Researcher: An arginine at the end of a strand, just before a largely hydrophobic loop, marks this site on a Staphylococcaceae head-tail adaptor protein.

The target sequence is: MMTMTHLINKMNQVIEFQEKKRINDKGIVKESYETVFKAYAHIDTVWAKDYQTAVSSGTQNRVKFTIRFVPVEITNKMHIQFKGQTYEIKEVFPDYTNHEVISIMAEQVGL

The starting minibinder, 67 residues long, is: NRELERAKKEALEVGGQKRPDARDLRDLARRFMALVRDRSVSPRDRRTAQAFYDWMMRLLAEVARNQ

In silico complex, binder last:
């Protein structure tokens, strides 16, 4: 059973949360994702345990990121950067009751 | 508000650490409370400052419990 202290000790990877920004450059609107904050995260992947099932259901690039609570709205319009890879946030599970952790389901975008 | 944006960035760096330094948390809490009490700061920005203050105080309580 994983306690809150146990979870925090496993938050060993730094990830970056990104938002899409629109910049008007001489009448040309450009969009790019810019980092808005970083957090230590625990990372769960389906890689070794459920690989065959993940491939058949299309979830083989699915990752769960768990971070300590922050008072920043995290939405499915944001991206996560981790180890040079971009992940699209699909679902966010904030703990509005205890404000301890936020769980984020994300999928890696293609190469 | 420039001070709010600076304090937010610092709070996210400090509060994102596995074991935040209590002195940093207290300093940030004081800065957010100053913004909460500042009548020249918009109501929207004061609400944001209140949320960050509450977060700093929660982290301080966690550090005091030696977690």
């Amino acid at each position: 059973m994983m306690t809150m202290t146990h979870l925090i000790n496993k938050m060993n990877q730094v990830i970056e949360f990104q938002e899409k920004k629109r910049i008007n450059d001489k009448g040309i609107v450009k969009e790019s994702y810019e980092t808005v904050f970083k957090a230590y995260a625990h990372i769960d992947t389906v890689w070794a345990k459920d690989y065959q099932t993940a491939v058949s259901s299309g979830t083989q690039n699915r990752v769960k990121f768990t971070i300590r609570f922050v008072p920043v709205e995290i939405t499915n319009k944001m991206h996560i950067q981790f180890k040079g890879q971009t992940y699209e946030i699909k679902e966010v599970f904030p703990d509005y009751t205890n404000h301890e952790v936020i769980s984020i389901m994300a999928e890696q975008v293609g190469l | 508000n420039r001070e709010l944006e600076r304090a937010k960035k610092e709070a996210l760096e400090v509060g994102g650490q596995k074991r935040p330094d209590a002195r940093d948390l207290r300093d940030l809490a004081r800065r957010f409370m100053a913004l909460v009490r500042d009548r020249s700061v918009s109501p929207r920005d004061r609400r944001t400052a209140q949320a960050f203050y509450d977060w700093m105080m929660r982290l301080l309580a966690e550090v005091a419990r030696n977690q």

What does tyrosine in place of the binder's Trp55 do?

Modeller: Every structure and outcome here comes from computational prediction, with no experiment to confirm it. Trp55, in helix 4, lies against target Phe69, Val70 and Pro71 and hydrogen-bonds to the Phe69 backbone. The mutant ranks about level with the start and is not kept. Tyrosine loses Phe69 but retains Val70 and Pro71, which may suffice. Binder Lys18 also trades target Ile8 for Tyr40.

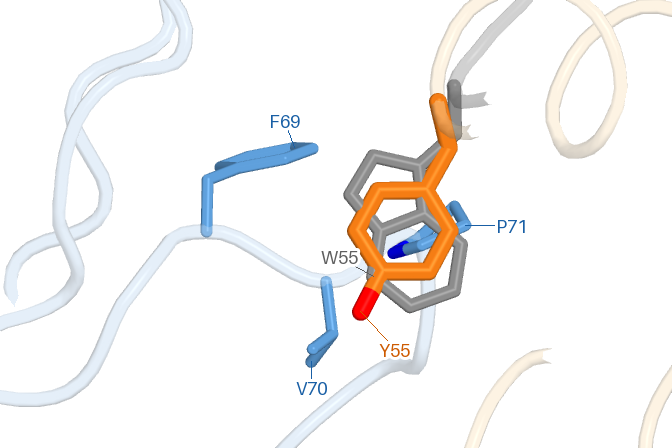
Tyrosine (orange) in place of Trp55 (gray), with target Phe69, Val70 and Pro71 (blue). Each close-up shows one of several predicted models, with close polar atoms joined by dashes; the description keeps to bonds found in a majority of the models.

Researcher: And alanine in place of Gly15, in helix 2?

Modeller: Gly15 only grazes target Arg68. Predicted binding is weaker. Alanine grazes it too, but binder Lys18 loses its hold on target Asn9 and Asn12, so the added methyl may shift this helix.

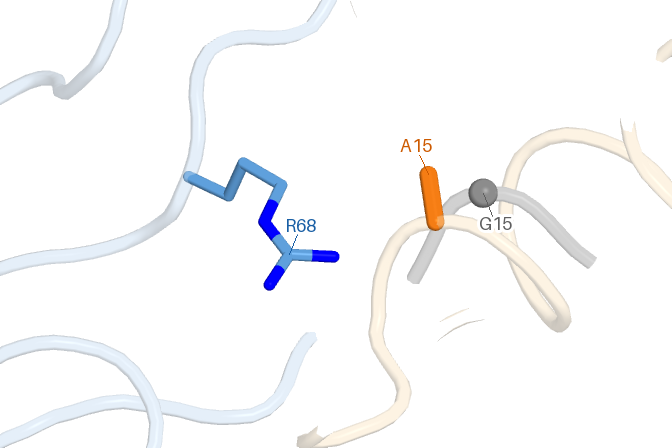
Alanine in place of Gly15, with target Arg68.

Researcher: What about leucine in place of Ala51?

Modeller: Ala51, in helix 4, just brushes target Pro71. The ranking is essentially unchanged, so alanine stays. Leucine does rest against Pro71, but that extra contact apparently adds little.

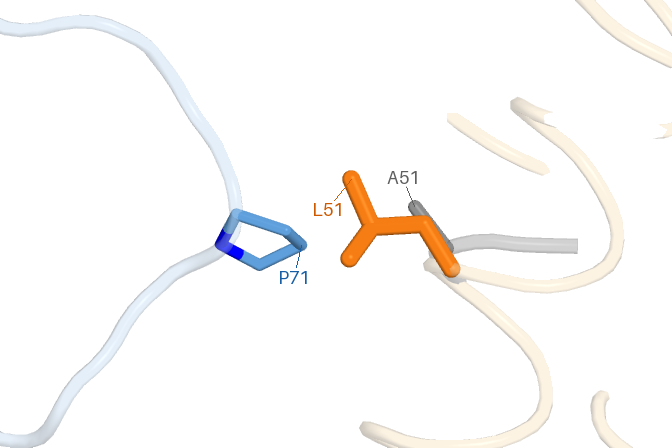
Leucine in place of Ala51, beside target Pro71.

Researcher: Glutamine in place of Arg58?

Modeller: Arg58, also in helix 4, leans on target His99. The mutant scores about the same, and the start remains the running best. Glutamine hydrogen-bonds to the His99 backbone, perhaps an even exchange for the packing.

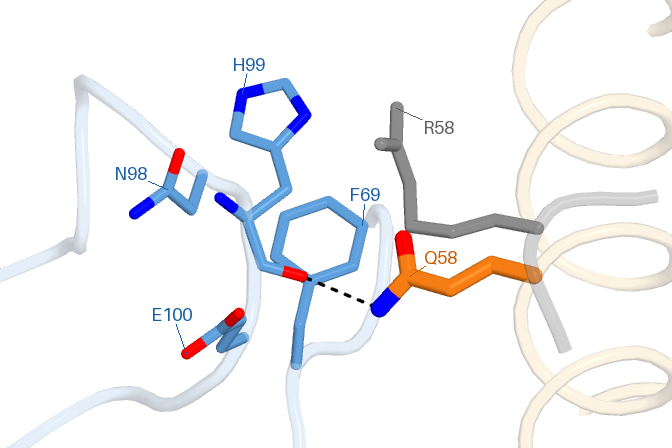
Glutamine in place of Arg58, with target Phe69, Asn98, His99 and Glu100.

Researcher: How does proline in place of Val14 fare?

Modeller: Val14, in helix 2, has no consistent target contact. Predicted binding is stronger, making this the running best. Proline nestles against target Lys38 and Tyr40. Binder Gln17 switches its hydrogen bonding from target Arg68 to the Lys38 backbone. Binder Lys18 switches from the target's Asn9 backbone to that of Met11, and packs against Tyr40 instead of Ile8. The rigid ring probably settles this segment along the target strand.

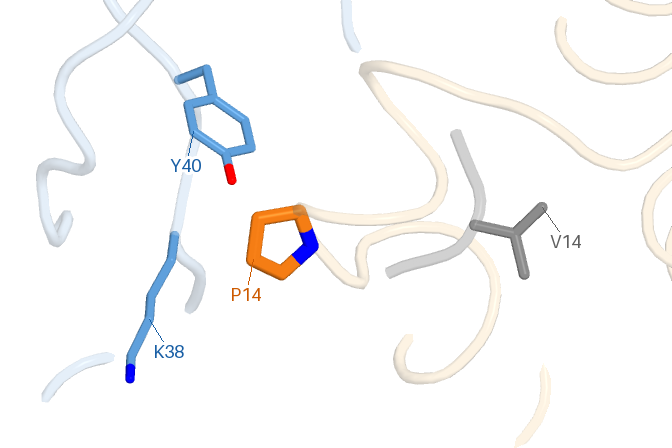
Proline in place of Val14, with target Lys38 and Tyr40 and the old binder overlaid on the new pose.

Researcher: With Pro14 kept, what about valine in place of Met56?

Modeller: Met56, in helix 4, makes no lasting contact with the target. The mutant ranks far lower. Valine makes none either, and binder Trp55 stops packing against target Phe69. That hardly explains so large a drop; a beta-branched residue may disturb the binder's own fold.

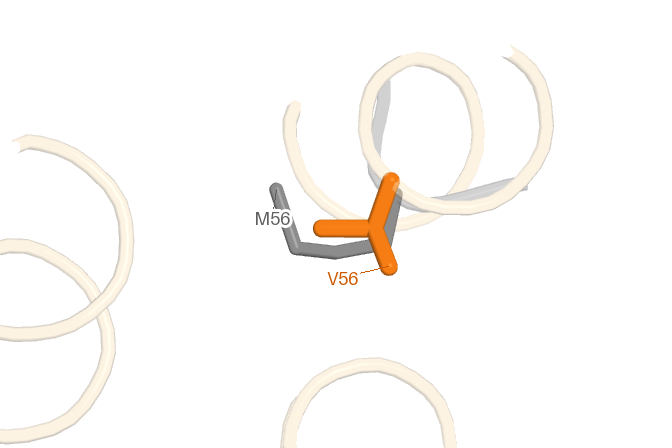
Valine in place of Met56, with no target residue near enough to draw.

Researcher: Proline in place of Arg58?

Modeller: Arg58 still rests on target His99. The predicted loss is large, and the binder cannot be placed reliably. Since glutamine is tolerated here in the starting design, the likely cause is proline disrupting helix 4.

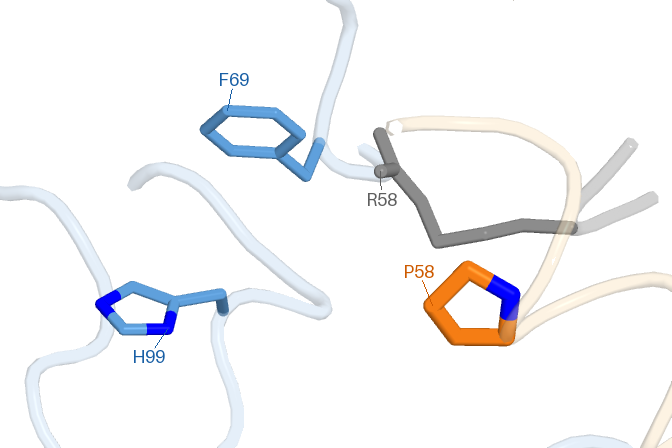
Proline in place of Arg58, with target Phe69 and His99.

Researcher: And alanine in place of Glu62?

Modeller: Glu62, in helix 4, forms a salt bridge with target Arg68. Predicted binding is far weaker, with no dependable bound arrangement. Alanine cannot pair with the arginine's charge, which suggests the bridge helps anchor the helix.

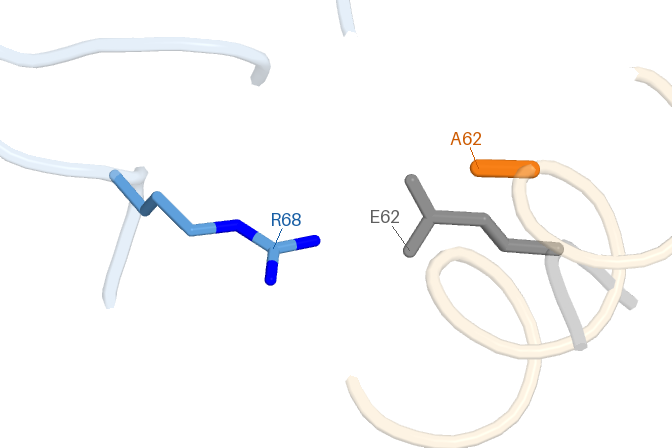
Alanine in place of Glu62, with target Arg68.

Researcher: What does tyrosine in place of Trp55 do with Pro14 present?

Modeller: Tryptophan again contacts target Phe69, Val70 and Pro71, bonding to the Phe69 backbone. This mutant ranks higher and becomes the running best. Tyrosine lies against target Arg68, Val70 and Pro71. Binder Gln17 gains hydrogen bonds to the target's Tyr40 backbone and to Arg68, and binder Lys18 bonds to the target's Ile8 backbone. As the same substitution is neutral with Val14, the smaller ring seems to suit the arrangement that Pro14 brings.

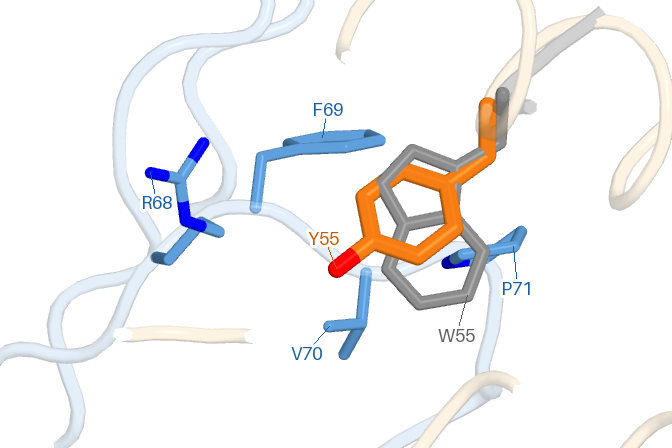
Tyrosine in place of Trp55, with target Arg68, Phe69, Val70 and Pro71.

Researcher: Methionine in place of that Tyr55?

Modeller: Tyr55 spans target Arg68, Val70 and Pro71. The mutant is inferior by the score. Methionine keeps Val70 and Pro71 but misses Arg68, although binder Ala51 now meets Pro71. A flat ring probably covers this surface better than a flexible chain.

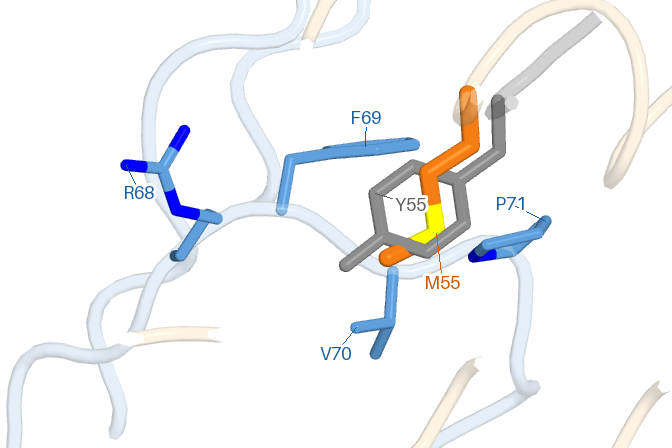
Methionine in place of Tyr55, with target Arg68, Phe69, Val70 and Pro71.

Researcher: What about tryptophan in place of Leu12?

Modeller: Leu12, in helix 1, sits against target Phe37, Val70 and Val72. The result is a large predicted loss, leaving the binder's position uncertain. The indole is probably too bulky for this hydrophobic patch.

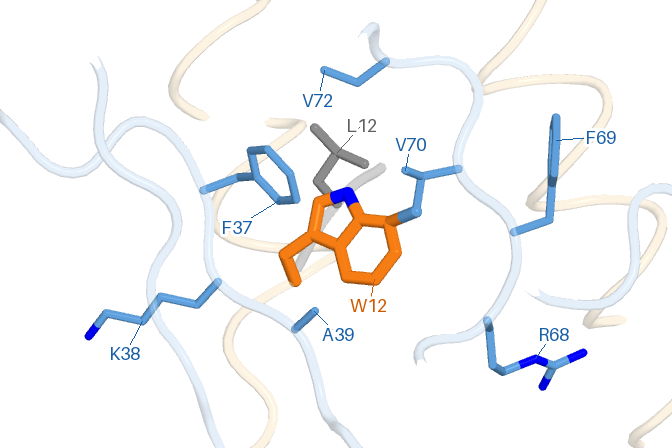
Tryptophan in place of Leu12, with target residues including Phe37, Val70 and Val72.

Researcher: Tyrosine in place of Leu59?

Modeller: Leu59, in helix 4, presses against target Arg68. The mutant ranks far lower, and no trustworthy complex emerges. A larger ring may crowd the arginine where binder Tyr55 and Glu62 also meet it.

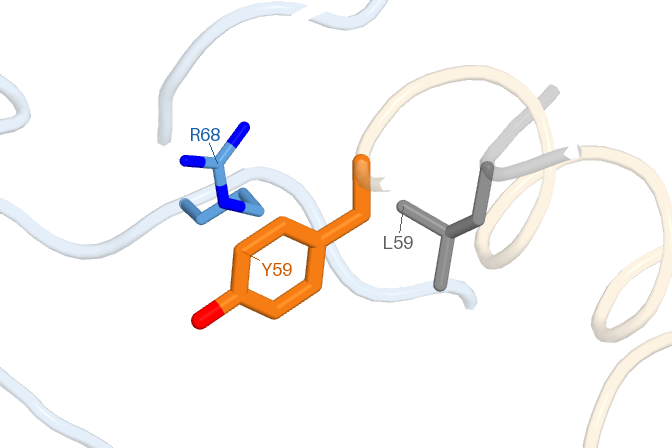
Tyrosine in place of Leu59, beside target Arg68.

Researcher: Asparagine in place of Gly16?

Modeller: Gly16, in helix 2, has no regular contact with the target. There is a predicted gain, and the mutant becomes the running best. Asparagine has no regular contact either, so the interface does not explain it. Replacing a flexible glycine might steady the local backbone.

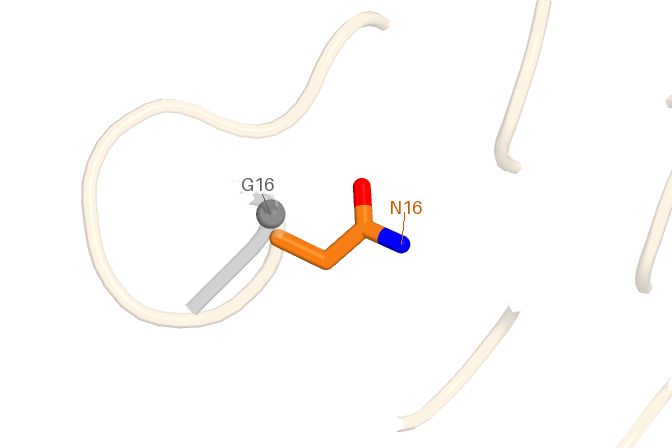
Asparagine in place of Gly16, with no target residue near enough to draw.

Researcher: With Asn16 kept, how about tyrosine in place of Leu12?

Modeller: Leu12 here touches target Val70 and Val72. Predicted binding is much weaker, and the binder finds no convincing placement. Taken with tryptophan, this suggests the patch has little room for a large aromatic ring.

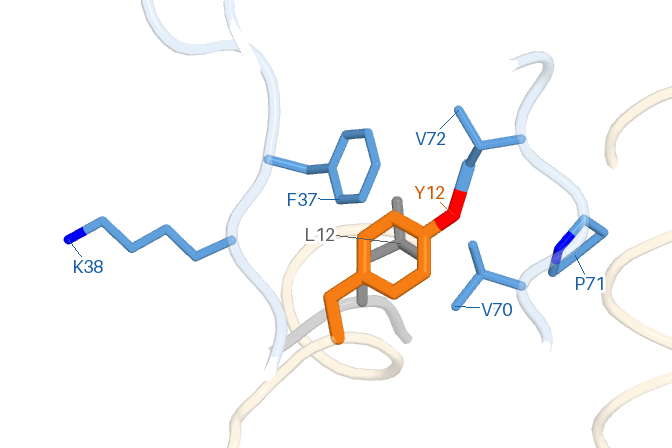
Tyrosine in place of Leu12, with target residues including Phe37, Val70 and Val72.

Researcher: Isoleucine in place of Phe52?

Modeller: Phe52, in helix 4, rests on target Pro71. The mutant is far inferior by the score, and its docking is unresolved. Aromatic faces pack well against proline rings, which a shorter, branched side chain probably cannot match.

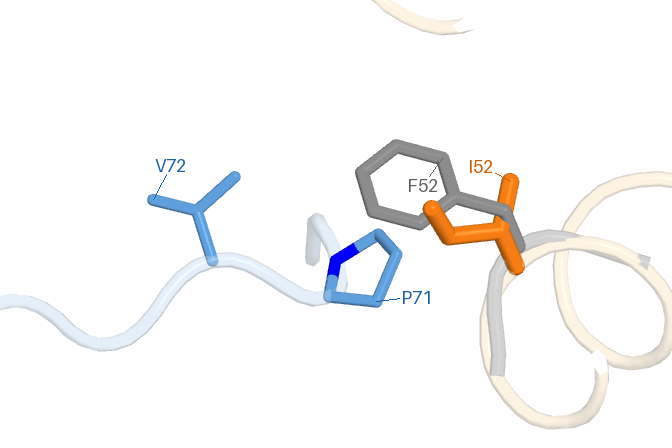
Isoleucine in place of Phe52, overlaid on the earlier design's pose, with target Pro71 and Val72.

Researcher: And leucine in place of Lys18?

Modeller: Lys18, in helix 2, hydrogen-bonds to the target backbone at Ile8 and Met11 and lies along Tyr40. The mutant ranks much lower. Leucine keeps Tyr40 but loses those bonds, and binder Tyr55 and Leu59 come away from target Arg68. The lysine's amino group likely helps position the whole binder.

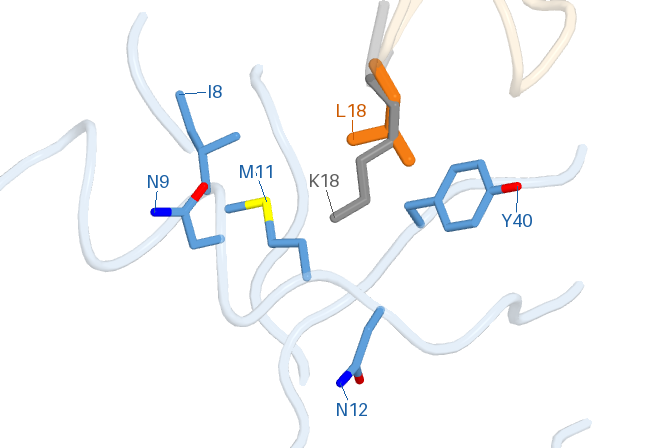
Leucine in place of Lys18, with target Ile8, Asn9, Met11, Asn12 and Tyr40.

Researcher: Which design is best overall?

Modeller: The one combining Pro14, Asn16 and Tyr55. It ranks far higher than the start, and its interface is predicted with confidence.

Its sequence is: NRELERAKKEALEPGNQKRPDARDLRDLARRFMALVRDRSVSPRDRRTAQAFYDYMMRLLAEVARNQ

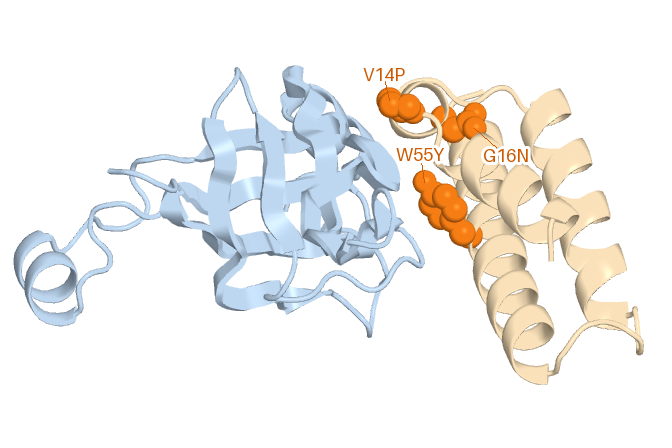
The final complex, with the target pale blue, the binder pale orange and the substituted side chains as orange spheres.

Researcher: So what does this target want from a binder?

Modeller: The predictions favor surrounding target Arg68 with a salt bridge from binder Glu62, packing from Leu59 and Tyr55, and a backbone hydrogen bond from Gln17. Against the target's Val70, Pro71 and Val72, they favor a compact leucine at binder position 12 and aromatic rings at 52 and 55. Proline at 14 suits target Lys38 and Tyr40, while lysine at 18 supplies a long hydrogen-bond donor for the target backbone. Away from the interface, asparagine is preferred to glycine at 16.

Leucine at 51 and glutamine at 58 appear neutral, at least in the starting design. The predictions argue against bulky rings at 12 or 59, proline at 58, beta-branched residues at 52 or 56, alanine at 15, methionine at 55, and nonpolar replacements for Lys18 or Glu62.